The target is a putative NUDIX domain from the fungus Talaromyces marneffei. Its binding site combines a short stretch of helix with nearby loops.

Target sequence: MAPEVRVGVGVFVLYSSQESSTNPRFVMGKRLNSHGSGTYALPGGHLEFGETPEDCAIREVLEETGLEISEPKFLTATNDYMPAEGKHYITLFMVCVRKNEEQVPQVLEPHKCESWDWVSWEDLKSATDEQNNARDNDVLERPLFLPLLNLARQRPETVPRIE

Starting binder, an 81-residue helical minibinder: NEKEREEKVDEIIRIITDILRQMFQSGDINIEVLRMLISMVQKLIKENKDNPRLQIILKHQEKLLREILEEAEEEEKKKKQ

Computed backbone of the complex, before any changes:
């Protein structure tokens, strides 16, 4: 089986349209039973053939959380090489808000995701610092899925926000 | 009204996902319950053909349940060999 580079989409679903420009809140969940099991990630998934990143973001958020979202905007991209898992992704990060801010994210894939929680950008940076300073045997409070870790490491000033 | 109908279906989906969560937490995957859940989801798909949001969610739920069922059936087959 030939190795291939895939395109993934990760979606910052912001808590509200009135989020802090420096410390917005967004949804994050703990992965189960797949590559990156036990790590925290954004809702998202593979870009399908013929699909736009915007449509992928809408579909994946809906499938995984039941949330209807505003038209997503492109934020940035990361290059995510996972040799231990034999995977390599370009991850497109998208930003949006819920169409209805009273809508609560559901765990629609309970075998693949443990929970959805609202976290802040500061929480993400703290988790990144913990992971960067961890020794081999350290137990991380909030280990991050590689693309999210790469985003925080490579683009710490690229804060998700609605313009 | 359509909003009330959608809310009722969303509640049924929560019940389905809660049952599924309990199976995975206990480690006791019940094949007959999975078949029942698939039938319920199939019925909801037919009853809500005019709701694009529910179609996406429900069809994805059916896909997930079928994948879990197939894996559970394969595991049971291995135990009998």
């Amino acid at each position: 089986m030939a190795p291939e580079v895939r395109v993934g989409v990760g979606v910052f679903v912001l808590y509200s349209s009135q989020e802090s420009s420096t410390n917005p809140r967004f949804v994050m969940g703990k992965r189960l039973n797949s590559h990156g099991s036990g790590t925290y990630a954004l809702p998202g998934g593979h870009l399908e053939f013929g699909e736009t990143p915007e449509d992928c973001a809408i579909r994946e958020v809906l499938e995984e959380t039941g949330l209807e979202i505003s038209e997503p905007k492109f934020l940035t991209a990361t290059n995510d090489y996972m040799p231990a898992e034999g995977k390599h992704y370009i991850t497109l990060f998208m930003v949006c808000v819920r169409k209805n801010e009273e809508q609560v994210p559901q765990v629609l894939e309970p075998h693949k995701c443990e929970s959805w929680d609202w976290v802040s950008w500061e929480d993400l940076k703290s988790a990144t610092d913990e992971q960067n300073n961890a020794r081999d045997n350290d137990v991380l409070e909030r280990p991050l899925f590689l693309p999210l870790l790469n985003l925080a490491r490579q683009r710490p000033e690229t804060v998700p926000r609605i313009e | 009204n359509e909003k009330e109908r959608e809310e009722k279906v969303d509640e049924i989906i929560r019940i389905i996902t809660d049952i599924l969560r309990q199976m995975f937490q206990s480690g006791d995957i019940n094949i007959e319950v999975l078949r029942m859940l698939i039938s319920m989801v199939q019925k909801l798909i037919k009853e809500n053909k005019d709701n694009p949001r529910l179609q996406i969610i429900l069809k994805h739920q059916e896909k997930l349940l079928r994948e879990i069922l197939e894996e559970a059936e394969e595991e049971e087959k291995k135990k009998k060999q």

The target's helix contributes R59, L62 and E63, and its loops supply G66, E68 and the run from Q106 to K112. The binder faces them with helices 1 and 3. Nothing here has been made or tested: structures and outcomes are all computed. Each mutant is built on, and compared with, the best design so far, called the working design.

## Lysine at 60

What happens with H60K, in binder helix 3? The mutant is predicted to bind far more weakly. Histidine packs against the target's E63 and E109 and hydrogen-bonds to E109. Lysine forms salt bridges with both but no longer packs on E109. Exposed salt bridges often gain little over contact with water, so the ring's fit may matter more than charge.

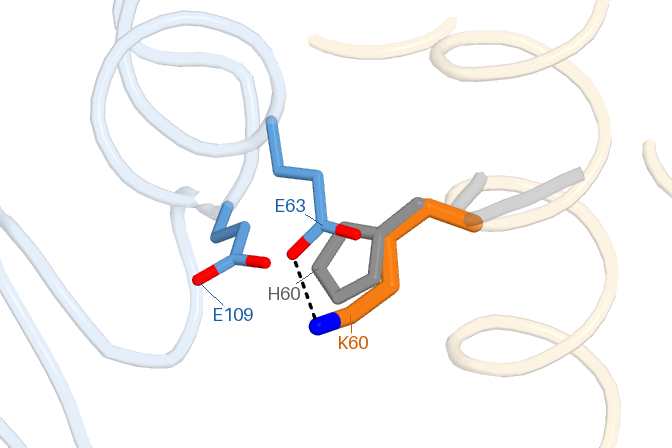
H60K beside the target's E63 and E109, with the old side chain gray, the new one orange and target residues blue. Here and below, any dashes link polar atoms that lie close in one sampled model; the text follows the consensus of the predictions, so the two can differ.

## Phenylalanine at 64

How does L64F fare, one turn along the same helix? It is predicted to bind much worse. Leucine rests on the target's E109 and H111, whereas phenylalanine meets P110 and H111. The rigid ring may be unable to settle where leucine sits.

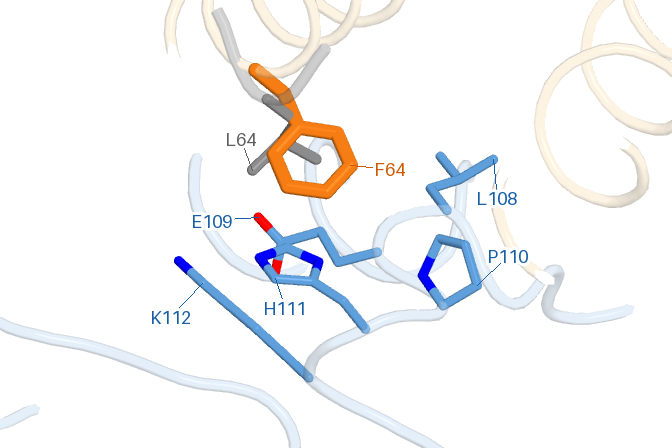
L64F against the target loop from L108 to K112.

## Glutamine at 14

Does R14Q, in helix 1, make a difference? It is predicted to bind about as well as before. Both side chains only graze the target's Q106, suggesting that the charge here counts for little. The binder keeps R14.

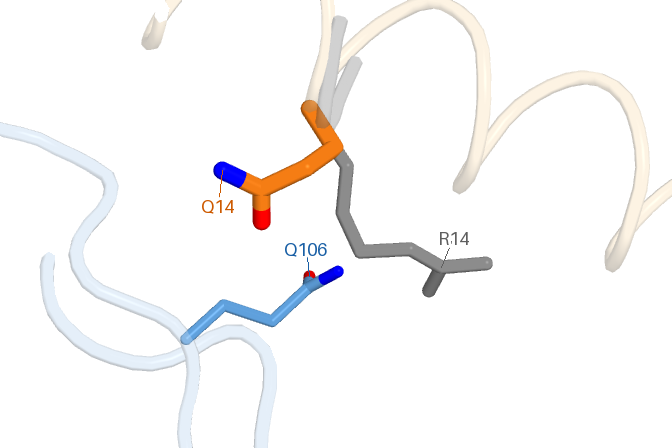
R14Q near the target's Q106.

## Valine at 57

What does I57V do in helix 3? This mutant is less likely to bind, by the model. Valine still packs on the target's L62, but binder R53 loses its hydrogen bond to the target's G66 backbone, and binder E6 no longer lies near the like-charged target E68. Being a carbon smaller, valine probably covers L62 less well.

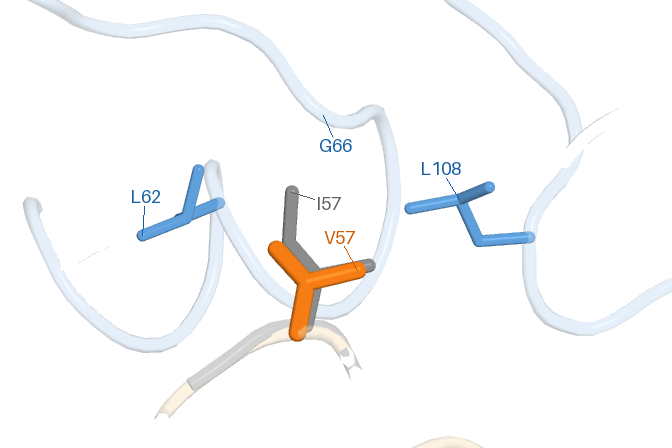
I57V with the target's L62, G66 and L108.

## Methionine at 64

And if the mutation is L64M? The mutant is predicted to bind more tightly and becomes the working design. Methionine keeps leucine's partners on the target, E109 and H111, so the contacts alone do not explain the gain. An unbranched, flexible chain may follow this loop better than either leucine or phenylalanine.

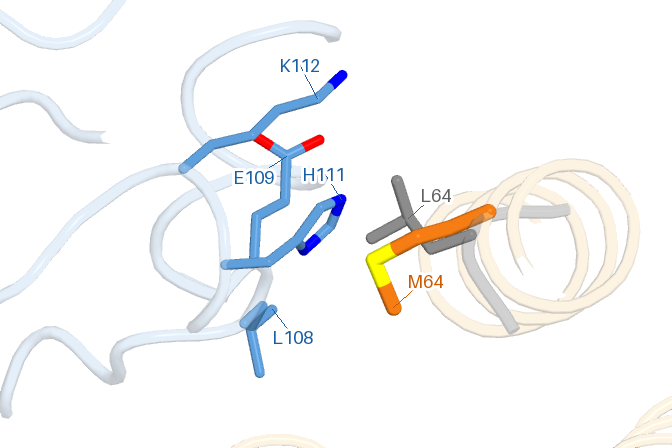
L64M beside the target's L108, E109, H111 and K112.

## Tryptophan at 68

What comes of I68W, farther along helix 3? It is predicted to bind worse. Both residues pack on the target's H111, and the mutant adds packing of binder F24 on target N33 and binder H60 on target E109. These additions do not account for the loss, though the bulky ring may fit awkwardly.

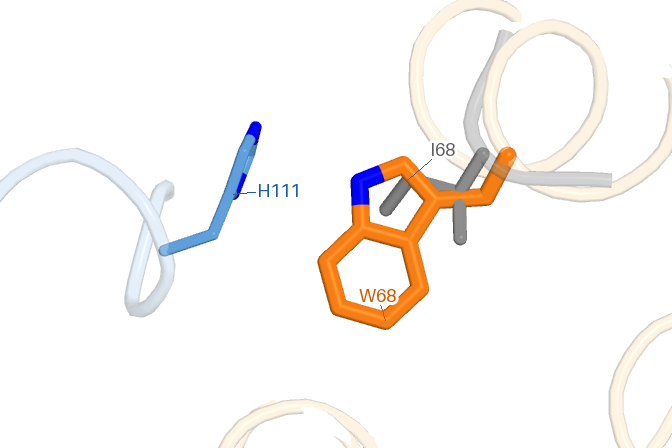
I68W next to the target's H111.

## Lysine at 20

How does helix 1 take L20K? Predicted binding is far weaker. Lysine retains leucine's packing on the target's P110 and adds a hydrogen bond to its L108 backbone. Binder H60 gains packing on target E109, while binder T17 loses it on target L108. Placing a charge against this nonpolar patch probably costs more than the new bond returns.

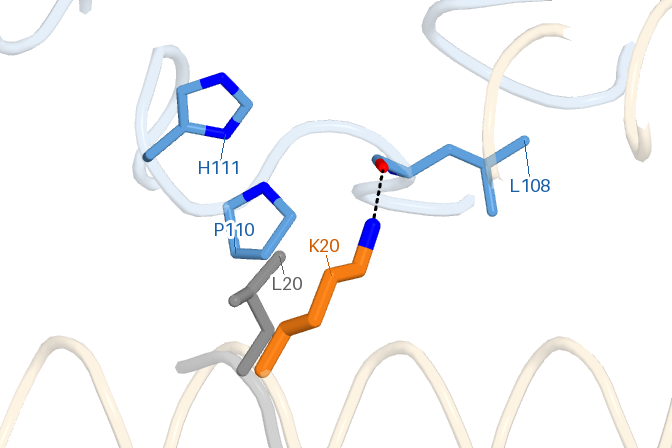
L20K with the target's L108, P110 and H111.

## Leucine at 21

What about R21L, next door? The mutant is predicted to bind more weakly. Arginine and leucine both pack on the target's P110, leaving no obvious cause. Arginine may suit a partly exposed spot, laying its carbons on the proline while its tip stays in water.

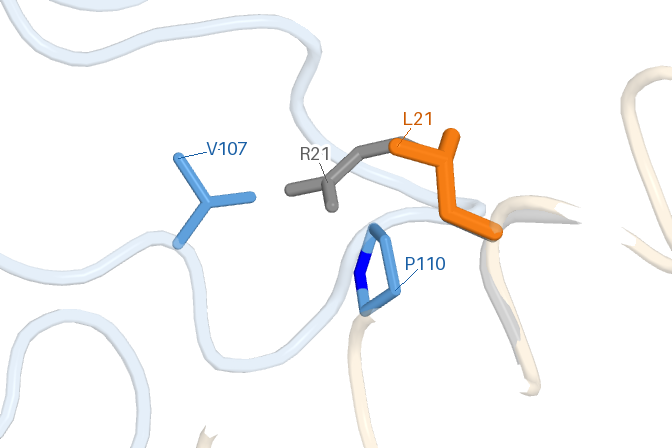
R21L near the target's V107 and P110.

## Glutamate at 61

Where does Q61E, in helix 3, lead? By the model, this mutant is less likely to bind. Glutamine hydrogen-bonds to the backbone of the target's L108, while glutamate merely packs on that residue. Glutamate cannot donate a hydrogen bond, and it brings negative charge to an acidic site, either of which could hurt.

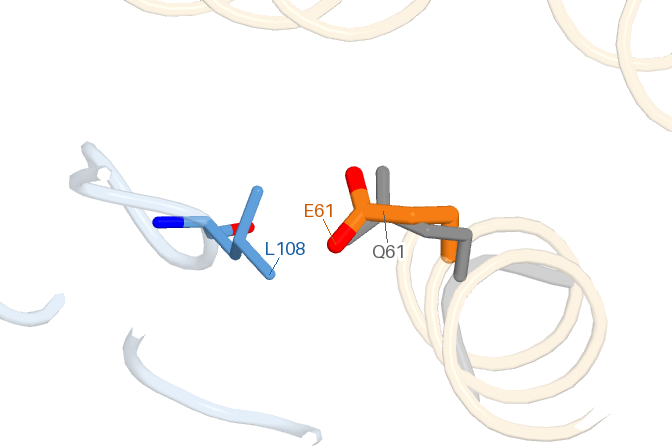
Q61E beside the target's L108.

## Positions 20 and 21

What follows from combining L20M and R21Q in helix 1? The pair is predicted to bind worse. Both positions pack on the target's P110 before and after, so the contacts offer no explanation, and neither mutation can be blamed alone.

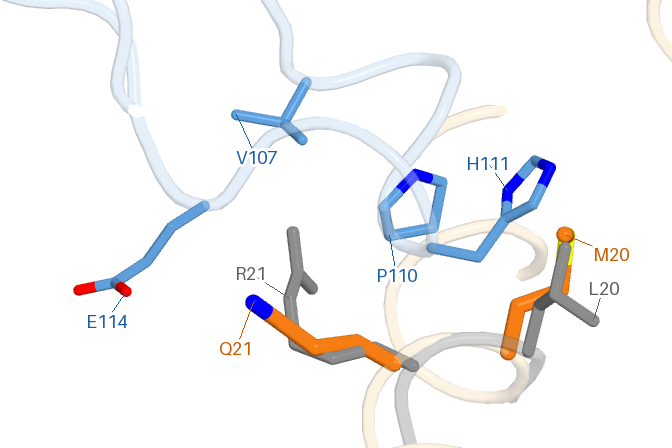
L20M and R21Q with the target's V107, P110, H111 and E114.

## Positions 36 and 57

How do M36E and I57M do together? This mutant is predicted to bind better, and both mutations enter the working design. Position 36, in helix 2, has no lasting target contact with either residue. Methionine at 57 packs on the target's L62, as isoleucine does. Binder T17 loses its packing on target P110, and binder R53 its hydrogen bond to target G66. Methionine's reach might help, or glutamate might favor the binder's fold, but the credit cannot be divided.

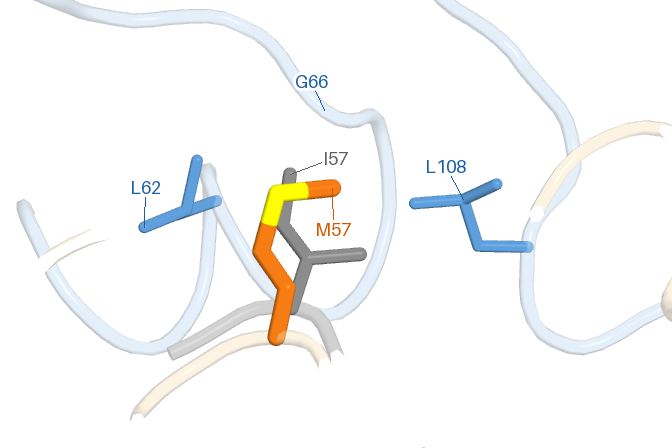
I57M with the target's L62, G66 and L108.

## Alanine at 17

What is the effect of T17A in helix 1? The mutant is predicted to bind more tightly and is the new working design. Alanine keeps threonine's contact with the target's L108, and binder I13 now packs there too. A small side chain that favors helices plausibly lets helix 1 nestle closer.

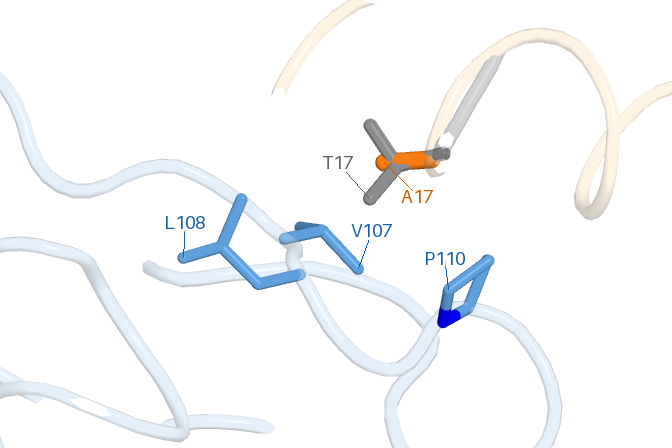
T17A facing the target's V107, L108 and P110.

## Phenylalanine at 57

How does M57F turn out? It is much less likely to bind, by the model. Methionine packs on the target's L62, and phenylalanine extends that contact to G66 and L108, but binder R53 loses its own packing on L62. The ring seems to crowd its neighbor. Taken with valine, this suggests a space for a medium-sized chain.

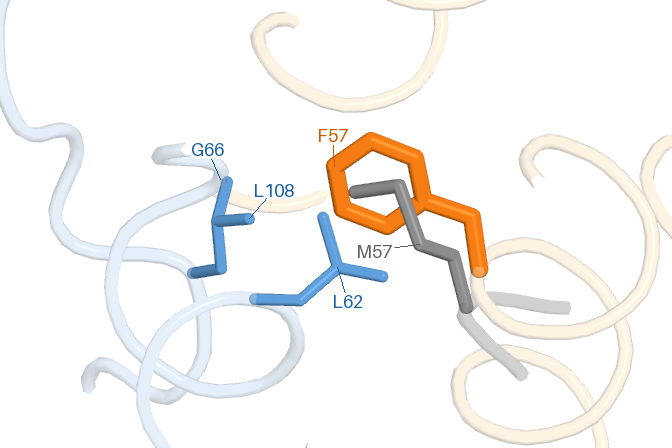
M57F among the target's L62, G66 and L108.

## Arginine at 61

What does Q61R bring? The mutant is predicted to bind worse. Glutamine by now only brushes the target's L108. Arginine hydrogen-bonds to the target's E63 backbone and forms a salt bridge with its E109, on which binder H60 also gains packing. The loss is not evident from these contacts. Since glutamate also fares worse, either charge may be costly to bury here.

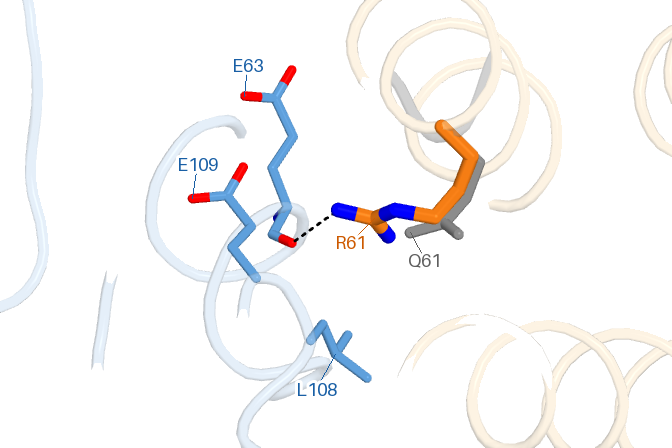
Q61R with the target's E63, L108 and E109.

## Positions 14 and 53

What if R14Y in helix 1 accompanies R53Y in helix 3? Binding is predicted to be far weaker. Position 14, now packing on the target's Q106, adds L108 as tyrosine. Position 53 stays on the target's L62 and E68. Removing a positive charge beside E68 could matter, but the two mutations are not separated.

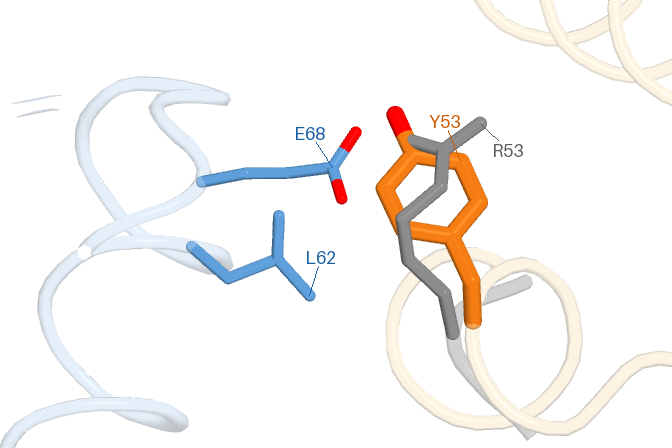
R53Y beside the target's L62 and E68.

## Phenylalanine at 20

What becomes of the interface with L20F? The mutant is predicted to bind more weakly. Leucine packs on the target's P110. Phenylalanine also reaches the target's H111, while binder I68 loses its contact there, so the ring may simply displace a useful neighbor.

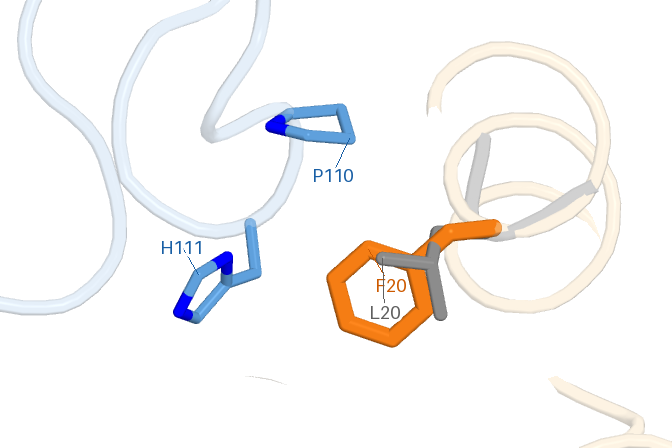
L20F against the target's P110 and H111.

## What this target wants

The best design carries T17A, M36E, I57M and L64M. It is predicted to bind far better than the starting binder, with a confidently modelled interface.

Final sequence: NEKEREEKVDEIIRIIADILRQMFQSGDINIEVLRELISMVQKLIKENKDNPRLQIMLKHQEKMLREILEEAEEEEKKKKQ

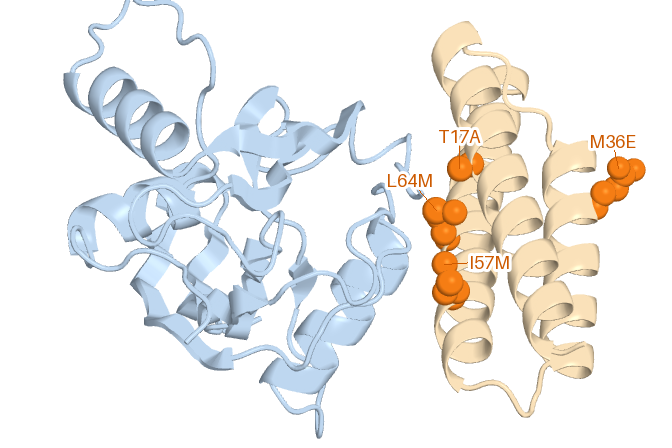
The final complex, with the target pale blue, the binder pale orange and side chains that differ from the start as orange spheres.

The predictions favor closely fitted, mostly nonpolar packing. On binder helix 1, I13 and a small A17 meet the target's L108, L20 and R21 cover its P110, and F24 rests on its H111. On helix 3, R53, I56 and M57 gather around the target's L62, with R53 also against its E68. Binder H60 packs on target E63 and hydrogen-bonds to E109, while flexible M64 and compact I68 meet target H111.

The model prefers leucine at binder position 20, arginine at 21, histidine at 60 and neutral glutamine at 61, and tolerates glutamine at 14. Position 57 appears to need a medium-sized aliphatic chain, though methionine's gain there is seen only alongside M36E. The predictions argue against large aromatic rings at 20, 57, 64 and 68, lysine at 20 or 60, and either charge at 61. On this target, added contacts, even salt bridges, do not by themselves improve predicted binding.